# Mutating a nanobody against an Arm DNA-binding domain-containing protein

The target is an Arm DNA-binding domain-containing protein from Pseudomonadota.

Target sequence: MAVLTDTKARHIKPDDKPLPHGGITGLTLHPSSVKGRGKWVFRYVSPVTQKRRNAGLGTYPEVSIAEAARTARIMCKMASESIAVWHSNRS

Starting nanobody, numbered sequentially along the chain: DVQLVESGGGVVQPGGSLRLSCVASGYDGILPLMGWYRQAPGKEREKVAHIDFFGRTEYADSAKGRFTISRDESKNTVYLQMNSLRPEDTAAYYCRAESLALRRSYWGQGTLVTVSS

Every structure and binding effect here is a model's prediction, and none has been measured.

## L102→R

What does arginine do at this CDR3 position?

Result: L102→R is predicted to improve binding. The leucine lies against the target's helical E67 but cannot answer its negative charge. Arginine keeps that packing and adds a salt bridge, the likely source of the gain. This mutant becomes the parent, the design that further mutations build on.

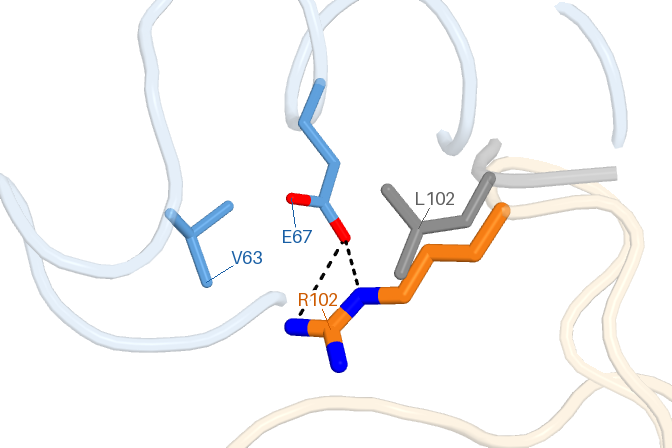
L102→R near target V63 and E67, with the old side chain gray, the new one orange and target residues blue. The close-ups each come from a single predicted structure, whose polar contacts are dashed; some don't hold up in repeat predictions, and the text doesn't count them.

## F53→M and R56→W

How does CDR2 take a flexible methionine and a bulky tryptophan?

Result: The mutant ranks worse, and the parent stays. M53 touches target Y44 and M75, as phenylalanine does, but misses A55. W56 rests on target P47, V48 and S82, giving up arginine's hydrogen bonds to the target backbone at M78 and E81. Either loss could outweigh the new packing.

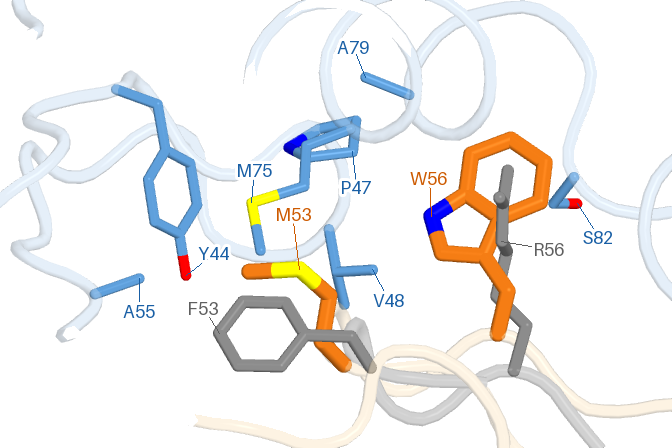
F53→M and R56→W among target Y44, P47, V48, A55, M75 and S82.

## P32→E and L33→Y

What happens with an acid and an aromatic side by side in CDR1?

Result: Computed binding goes up sharply. L33 has no lasting contact in the parent, whereas tyrosine reaches target M78, I83 and H87. E32 retains proline's contact with target M78 and adds I74, while the binder's I30 settles onto target L57 and T71. Broader coverage of this greasy surface probably helps, though the credit cannot be divided. Both mutations carry forward.

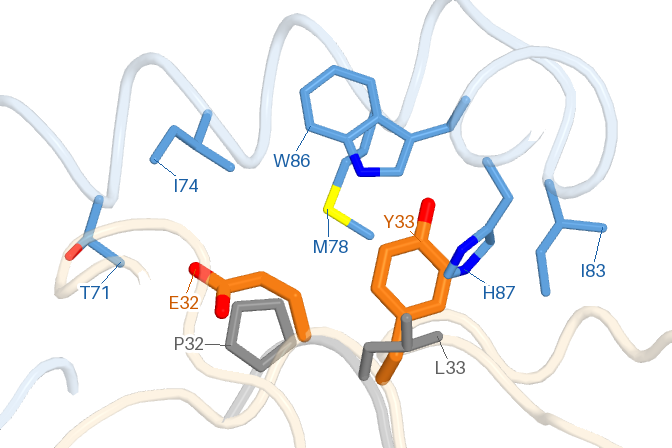
P32→E and L33→Y beside target I74, M78, I83 and H87.

## D28→H and G29→Y

Do two rings suit this earlier stretch of CDR1?

Result: The pair is predicted to impair binding and is dropped. D28 sits on target G58 and hydrogen-bonds to both the side chain and backbone of T59. Histidine packs against target E62 and holds T59 only backbone to backbone. Y29, like glycine, merely grazes the target, so its bulk seems to offer little in return.

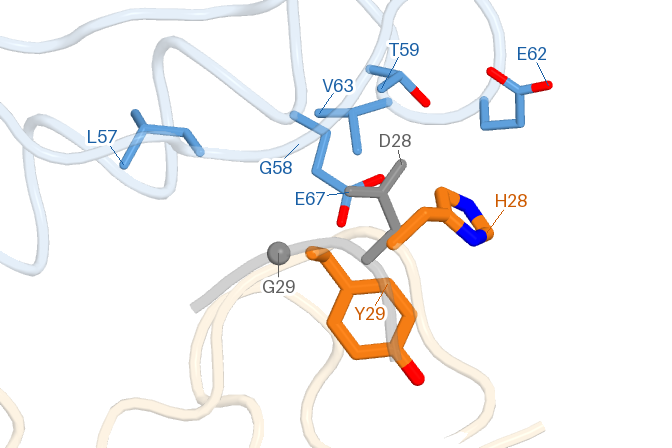
D28→H and G29→Y near target L57, G58, T59 and E62.

## L100→D

Can an acid stand in for this CDR3 leucine?

Result: Computed binding goes down, so leucine stays. Both residues touch target I74, and aspartate even adds a salt bridge to target R90. Placing a charge against a hydrophobic side chain may cost more than that bridge repays.

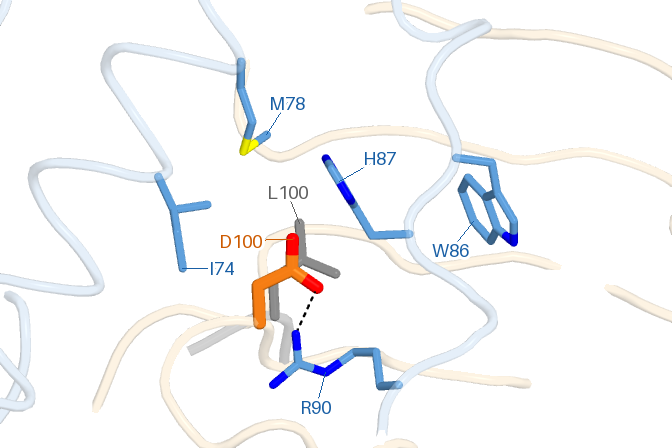
L100→D with target I74 and R90.

## Y33→F and F54→I

What follows from trimming aromatics in CDR1 and CDR2?

Result: The mutant ranks far worse and is discarded. F54 nestles among target Y44, P47, M75, M78 and A79, while isoleucine reaches only P47 and A79. F33 keeps target M78 but trades I83 and H87 for W86. An underfilled pocket at 54 is a plausible cause, although the missing hydroxyl at 33 may contribute.

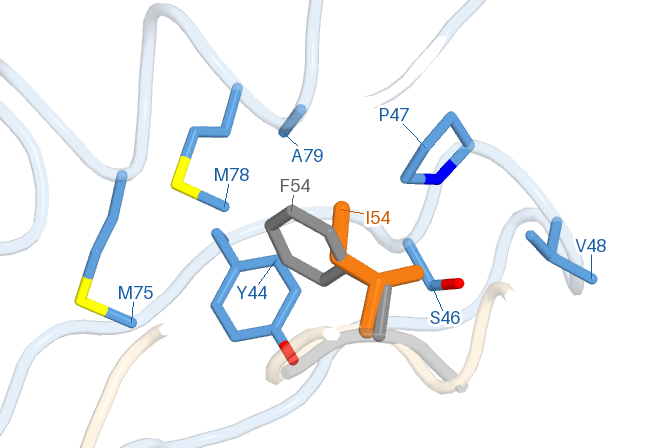
F54→I among target Y44, P47, M75, M78 and A79.

## E58→K and S99→R

How do positive charges fare at these CDR2 and CDR3 sites?

Result: They are predicted to be beneficial together, and both join the parent. E58 only skims the target, but lysine hydrogen-bonds to the target backbone at A84 and lays its long chain against A84 and W86. The binder's framework K47 also gains a bond to the backbone of target H87. R99 just brushes target E67, where serine has no stable contact. The contacts point toward K58, but neither mutation is tested alone.

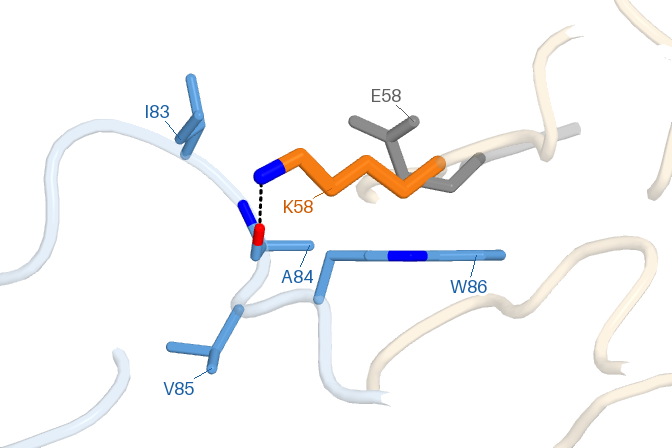
E58→K alongside target I83, A84, V85 and W86.

## F54→W and A101→G

What comes of enlarging a CDR2 ring while removing a CDR3 methyl group?

Result: Computed binding falls steeply, and the parent stands. The model cannot place this mutant reliably, so its contacts are unknown. Tryptophan might overfill the F54 pocket, and glycine might loosen the loop where A101 rests on target R70 and T71, but both ideas are guesses.

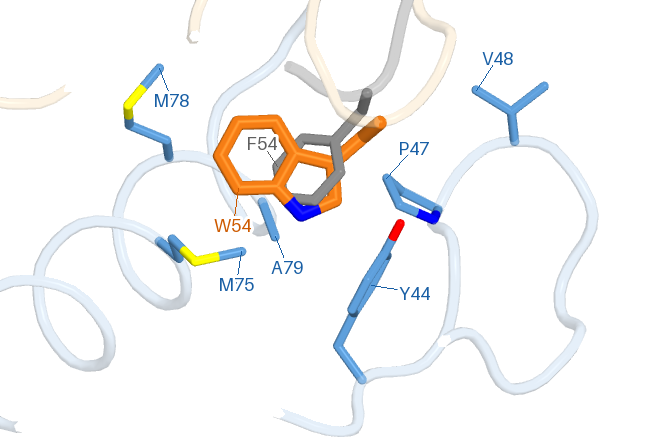
F54→W with target Y44, P47, M75, M78 and A79.

## L100→I and A101→F

Does CDR3 accept a branched isomer and a larger neighbor?

Result: The pair is predicted to be strongly deleterious and is rejected. I100 still meets target I74. F101 touches target E67 and R70, but lacks alanine's packing on T71 and its backbone hydrogen bond to R70. The binder's R102 also stops packing on target E67, suggesting that the ring disturbs the loop's fit against the helix.

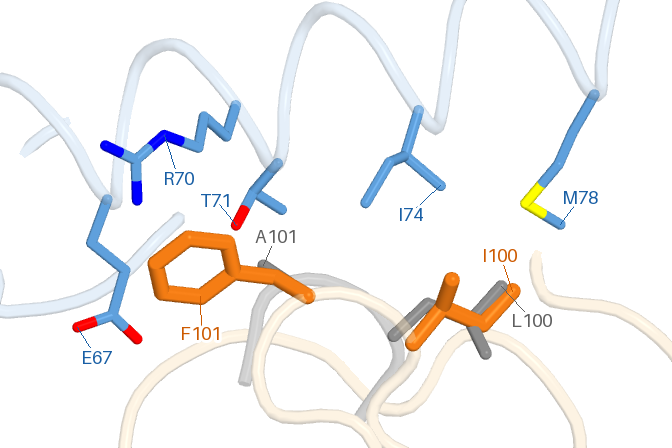
L100→I and A101→F facing target E67, R70, T71 and I74.

## Y59→F

Does this CDR2 hydroxyl matter?

Result: The mutation is predicted to be neutral, and tyrosine is retained. Either ring makes only glancing contact with target W86, so the hydroxyl appears to do little at the interface.

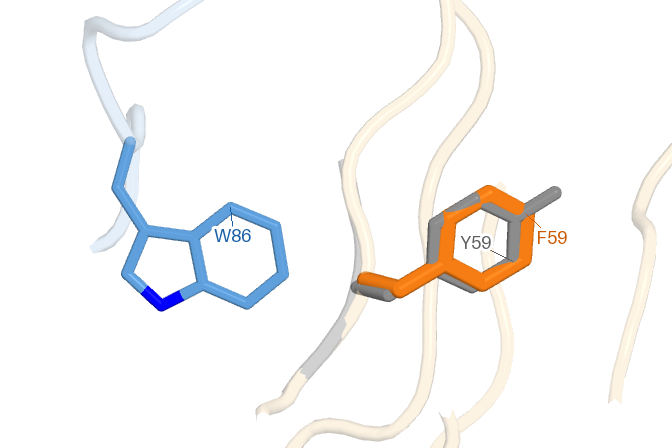
Y59→F near target W86.

## D28→Y and E32→L

What if both CDR1 acids become more hydrophobic residues?

Result: The mutant ranks worse and is set aside. L32 spreads over target I74, M75 and M78, where the parent's glutamate now touches only M78. Y28, however, leans on target E62 and loses both hydrogen bonds to T59. The extra packing apparently fails to make up for them.

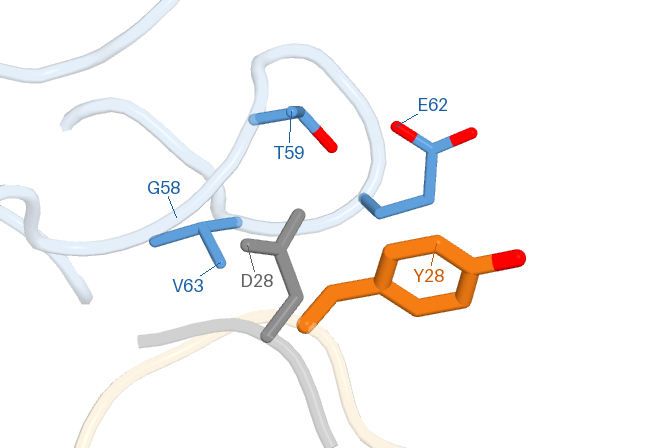
D28→Y near target G58, T59 and E62.

## D28→E and A101→D

How do a longer acid in CDR1 and a new one in CDR3 behave?

Result: Computed binding drops heavily, leaving the parent in place. E28 keeps one hydrogen bond to target T59 but loses the other. D101 brings its negative charge close to target E67 and forfeits the backbone bond to R70, while the binder's R102 loses its packing on E67. Repulsion probably adds to a poorer fit.

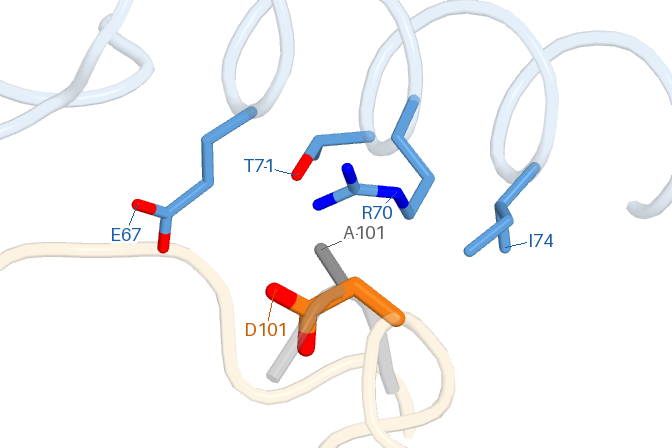
A101→D beside target E67, R70 and T71.

## F54→Y

What does a hydroxyl do on this CDR2 ring?

Result: The mutant ranks about level with the parent, which keeps phenylalanine. Tyrosine preserves the same packing and adds a hydrogen bond to the backbone of target M75. The six-membered ring seems to do the work, and the new bond may only offset the cost of taking the hydroxyl out of water.

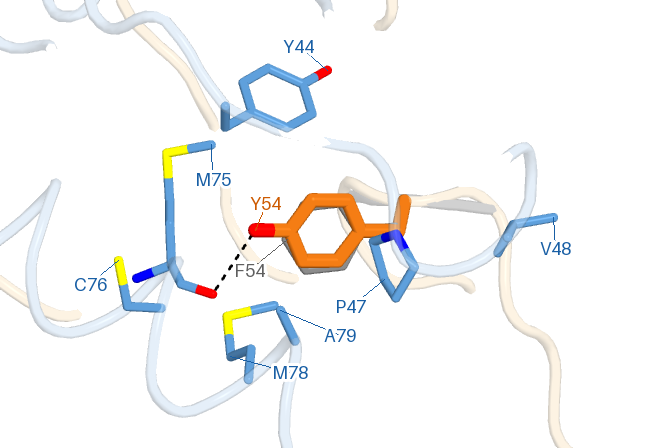
F54→Y among target Y44, P47, M75, M78 and A79.

## I30→L and E32→V

Does CDR1 prefer different aliphatic side chains here?

Result: These mutations are predicted to impair binding and are not kept. L30 adds target L57 to isoleucine's contacts with T71 and M75, and V32 touches target M78 as glutamate does. The binder's D28 ends up near the like charge of target E62, but the contacts offer no clear explanation.

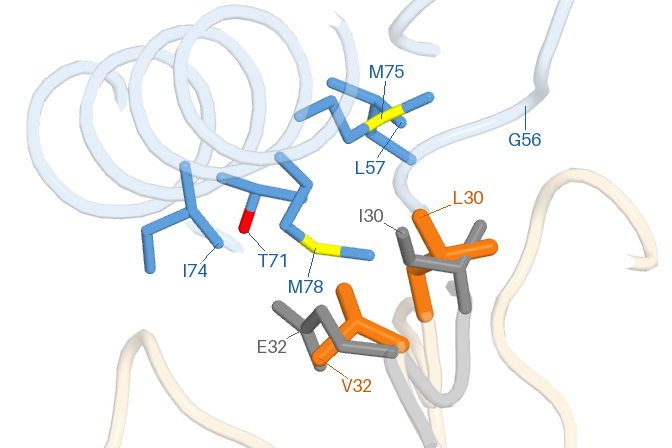
I30→L and E32→V with target L57, T71, M75 and M78.

## Y33→S and F53→R

Can polar residues replace these CDR1 and CDR2 aromatics?

Result: The mutant ranks much worse, and both rings stay. Serine no longer reaches target M78. Arginine keeps target M75 but lets go of Y44 and A55. The binder's D52 also loses target M78, and its I30 loses target T71. Together, the mutations seem to strip packing from the hydrophobic center of the site.

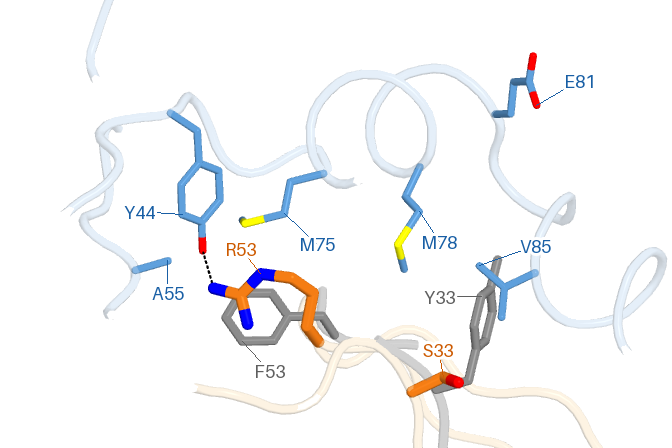
Y33→S and F53→R near target Y44, A55, M75 and M78.

## R56→D and L100→R

What happens when CDR2 reverses a charge and CDR3 gains one?

Result: Computed binding goes down, and the parent is unchanged. Aspartate hardly reaches target V48 and cannot donate arginine's hydrogen bonds to the M78 and E81 backbone. R100 still touches target I74, but puts a charge beside it. A new salt bridge from binder E73 to target R53 apparently does not compensate.

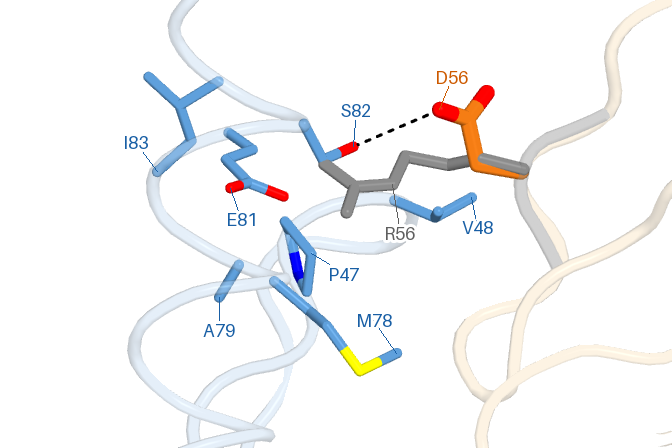
R56→D near target V48, M78, E81 and S82.

## D28→T and L100→F

How does a small alcohol in CDR1 pair with a ring in CDR3?

Result: The combination is predicted to be deleterious and is left behind. Threonine bonds to the backbone of target T59 but no longer to its side chain. F100 adds target M78 to its I74 contact, while the neighboring A101 stops packing on target R70. Either the reduced hold on T59 or a nudge to CDR3 could be responsible.

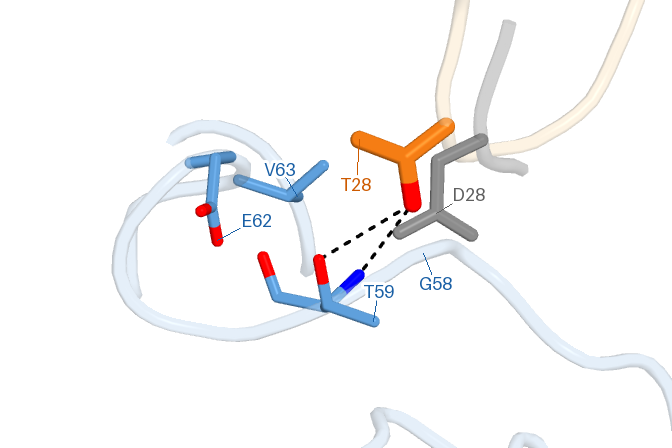
D28→T beside target G58 and T59.

## E32→W and K58→Y

What do large aromatics do at these CDR1 and CDR2 positions?

Result: Predicted binding suffers badly, and the parent remains. W32 touches only target M78, as glutamate does, while Y58 loses lysine's hold on target A84 and W86. The nanobody shifts on the target, pulling its Y33 off M78 and its K47 off W86. Either mutation could drive the movement.

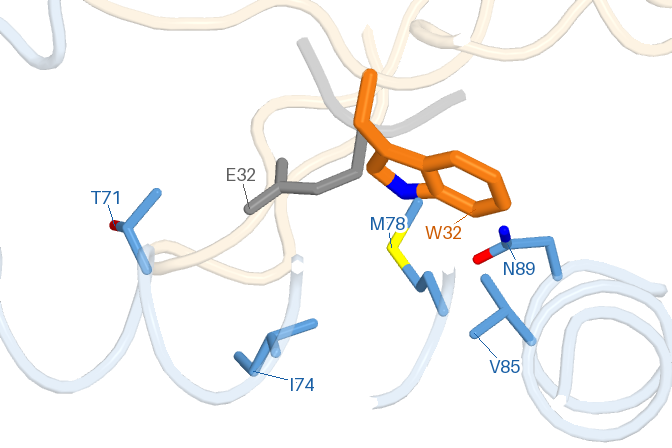
E32→W near target T71, I74 and M78.

## The resulting design

The best design carries P32→E, L33→Y, E58→K, S99→R and L102→R. It ranks far better than the starting nanobody, and its interface is predicted with confidence.

Final sequence: DVQLVESGGGVVQPGGSLRLSCVASGYDGILEYMGWYRQAPGKEREKVAHIDFFGRTKYADSAKGRFTISRDESKNTVYLQMNSLRPEDTAAYYCRAERLARRRSYWGQGTLVTVSS

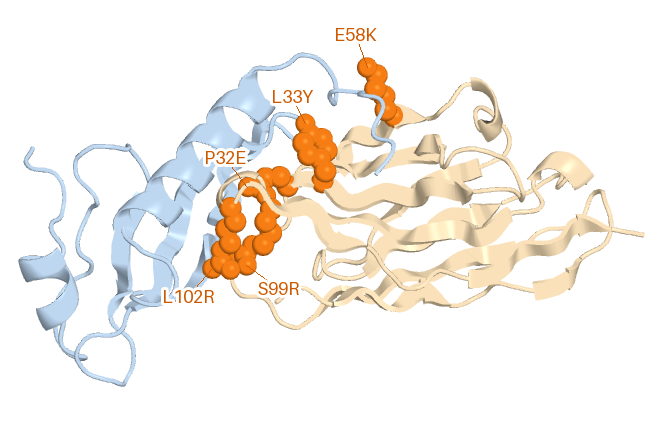
The final complex, with the target pale blue, the binder pale orange and side chains that differ from the start as orange spheres.

## What this target wants

The predictions favor an aromatic core around target Y44, M75 and M78: tyrosine at binder position 33, phenylalanine at 53, and phenylalanine or tyrosine at 54. Binder I30 and L100 extend the packing along the target helix, and E32 rests on target M78.

Around that core, they favor specific polar partners. Binder D28 holds target T59, R56 bonds to the target backbone at M78 and E81, K58 engages target A84 and W86, and R102 pairs with target E67. A small alanine at 101 lets CDR3 sit against target R70 and T71.

The models disfavor an acid at 100 and, on evidence from paired mutations, bulk or negative charge at 101, loss of the core rings, and replacement of D28, R56 or K58. An extra hydrogen bond or salt bridge does not guarantee better predicted binding, so each should be weighed against the chemistry around it.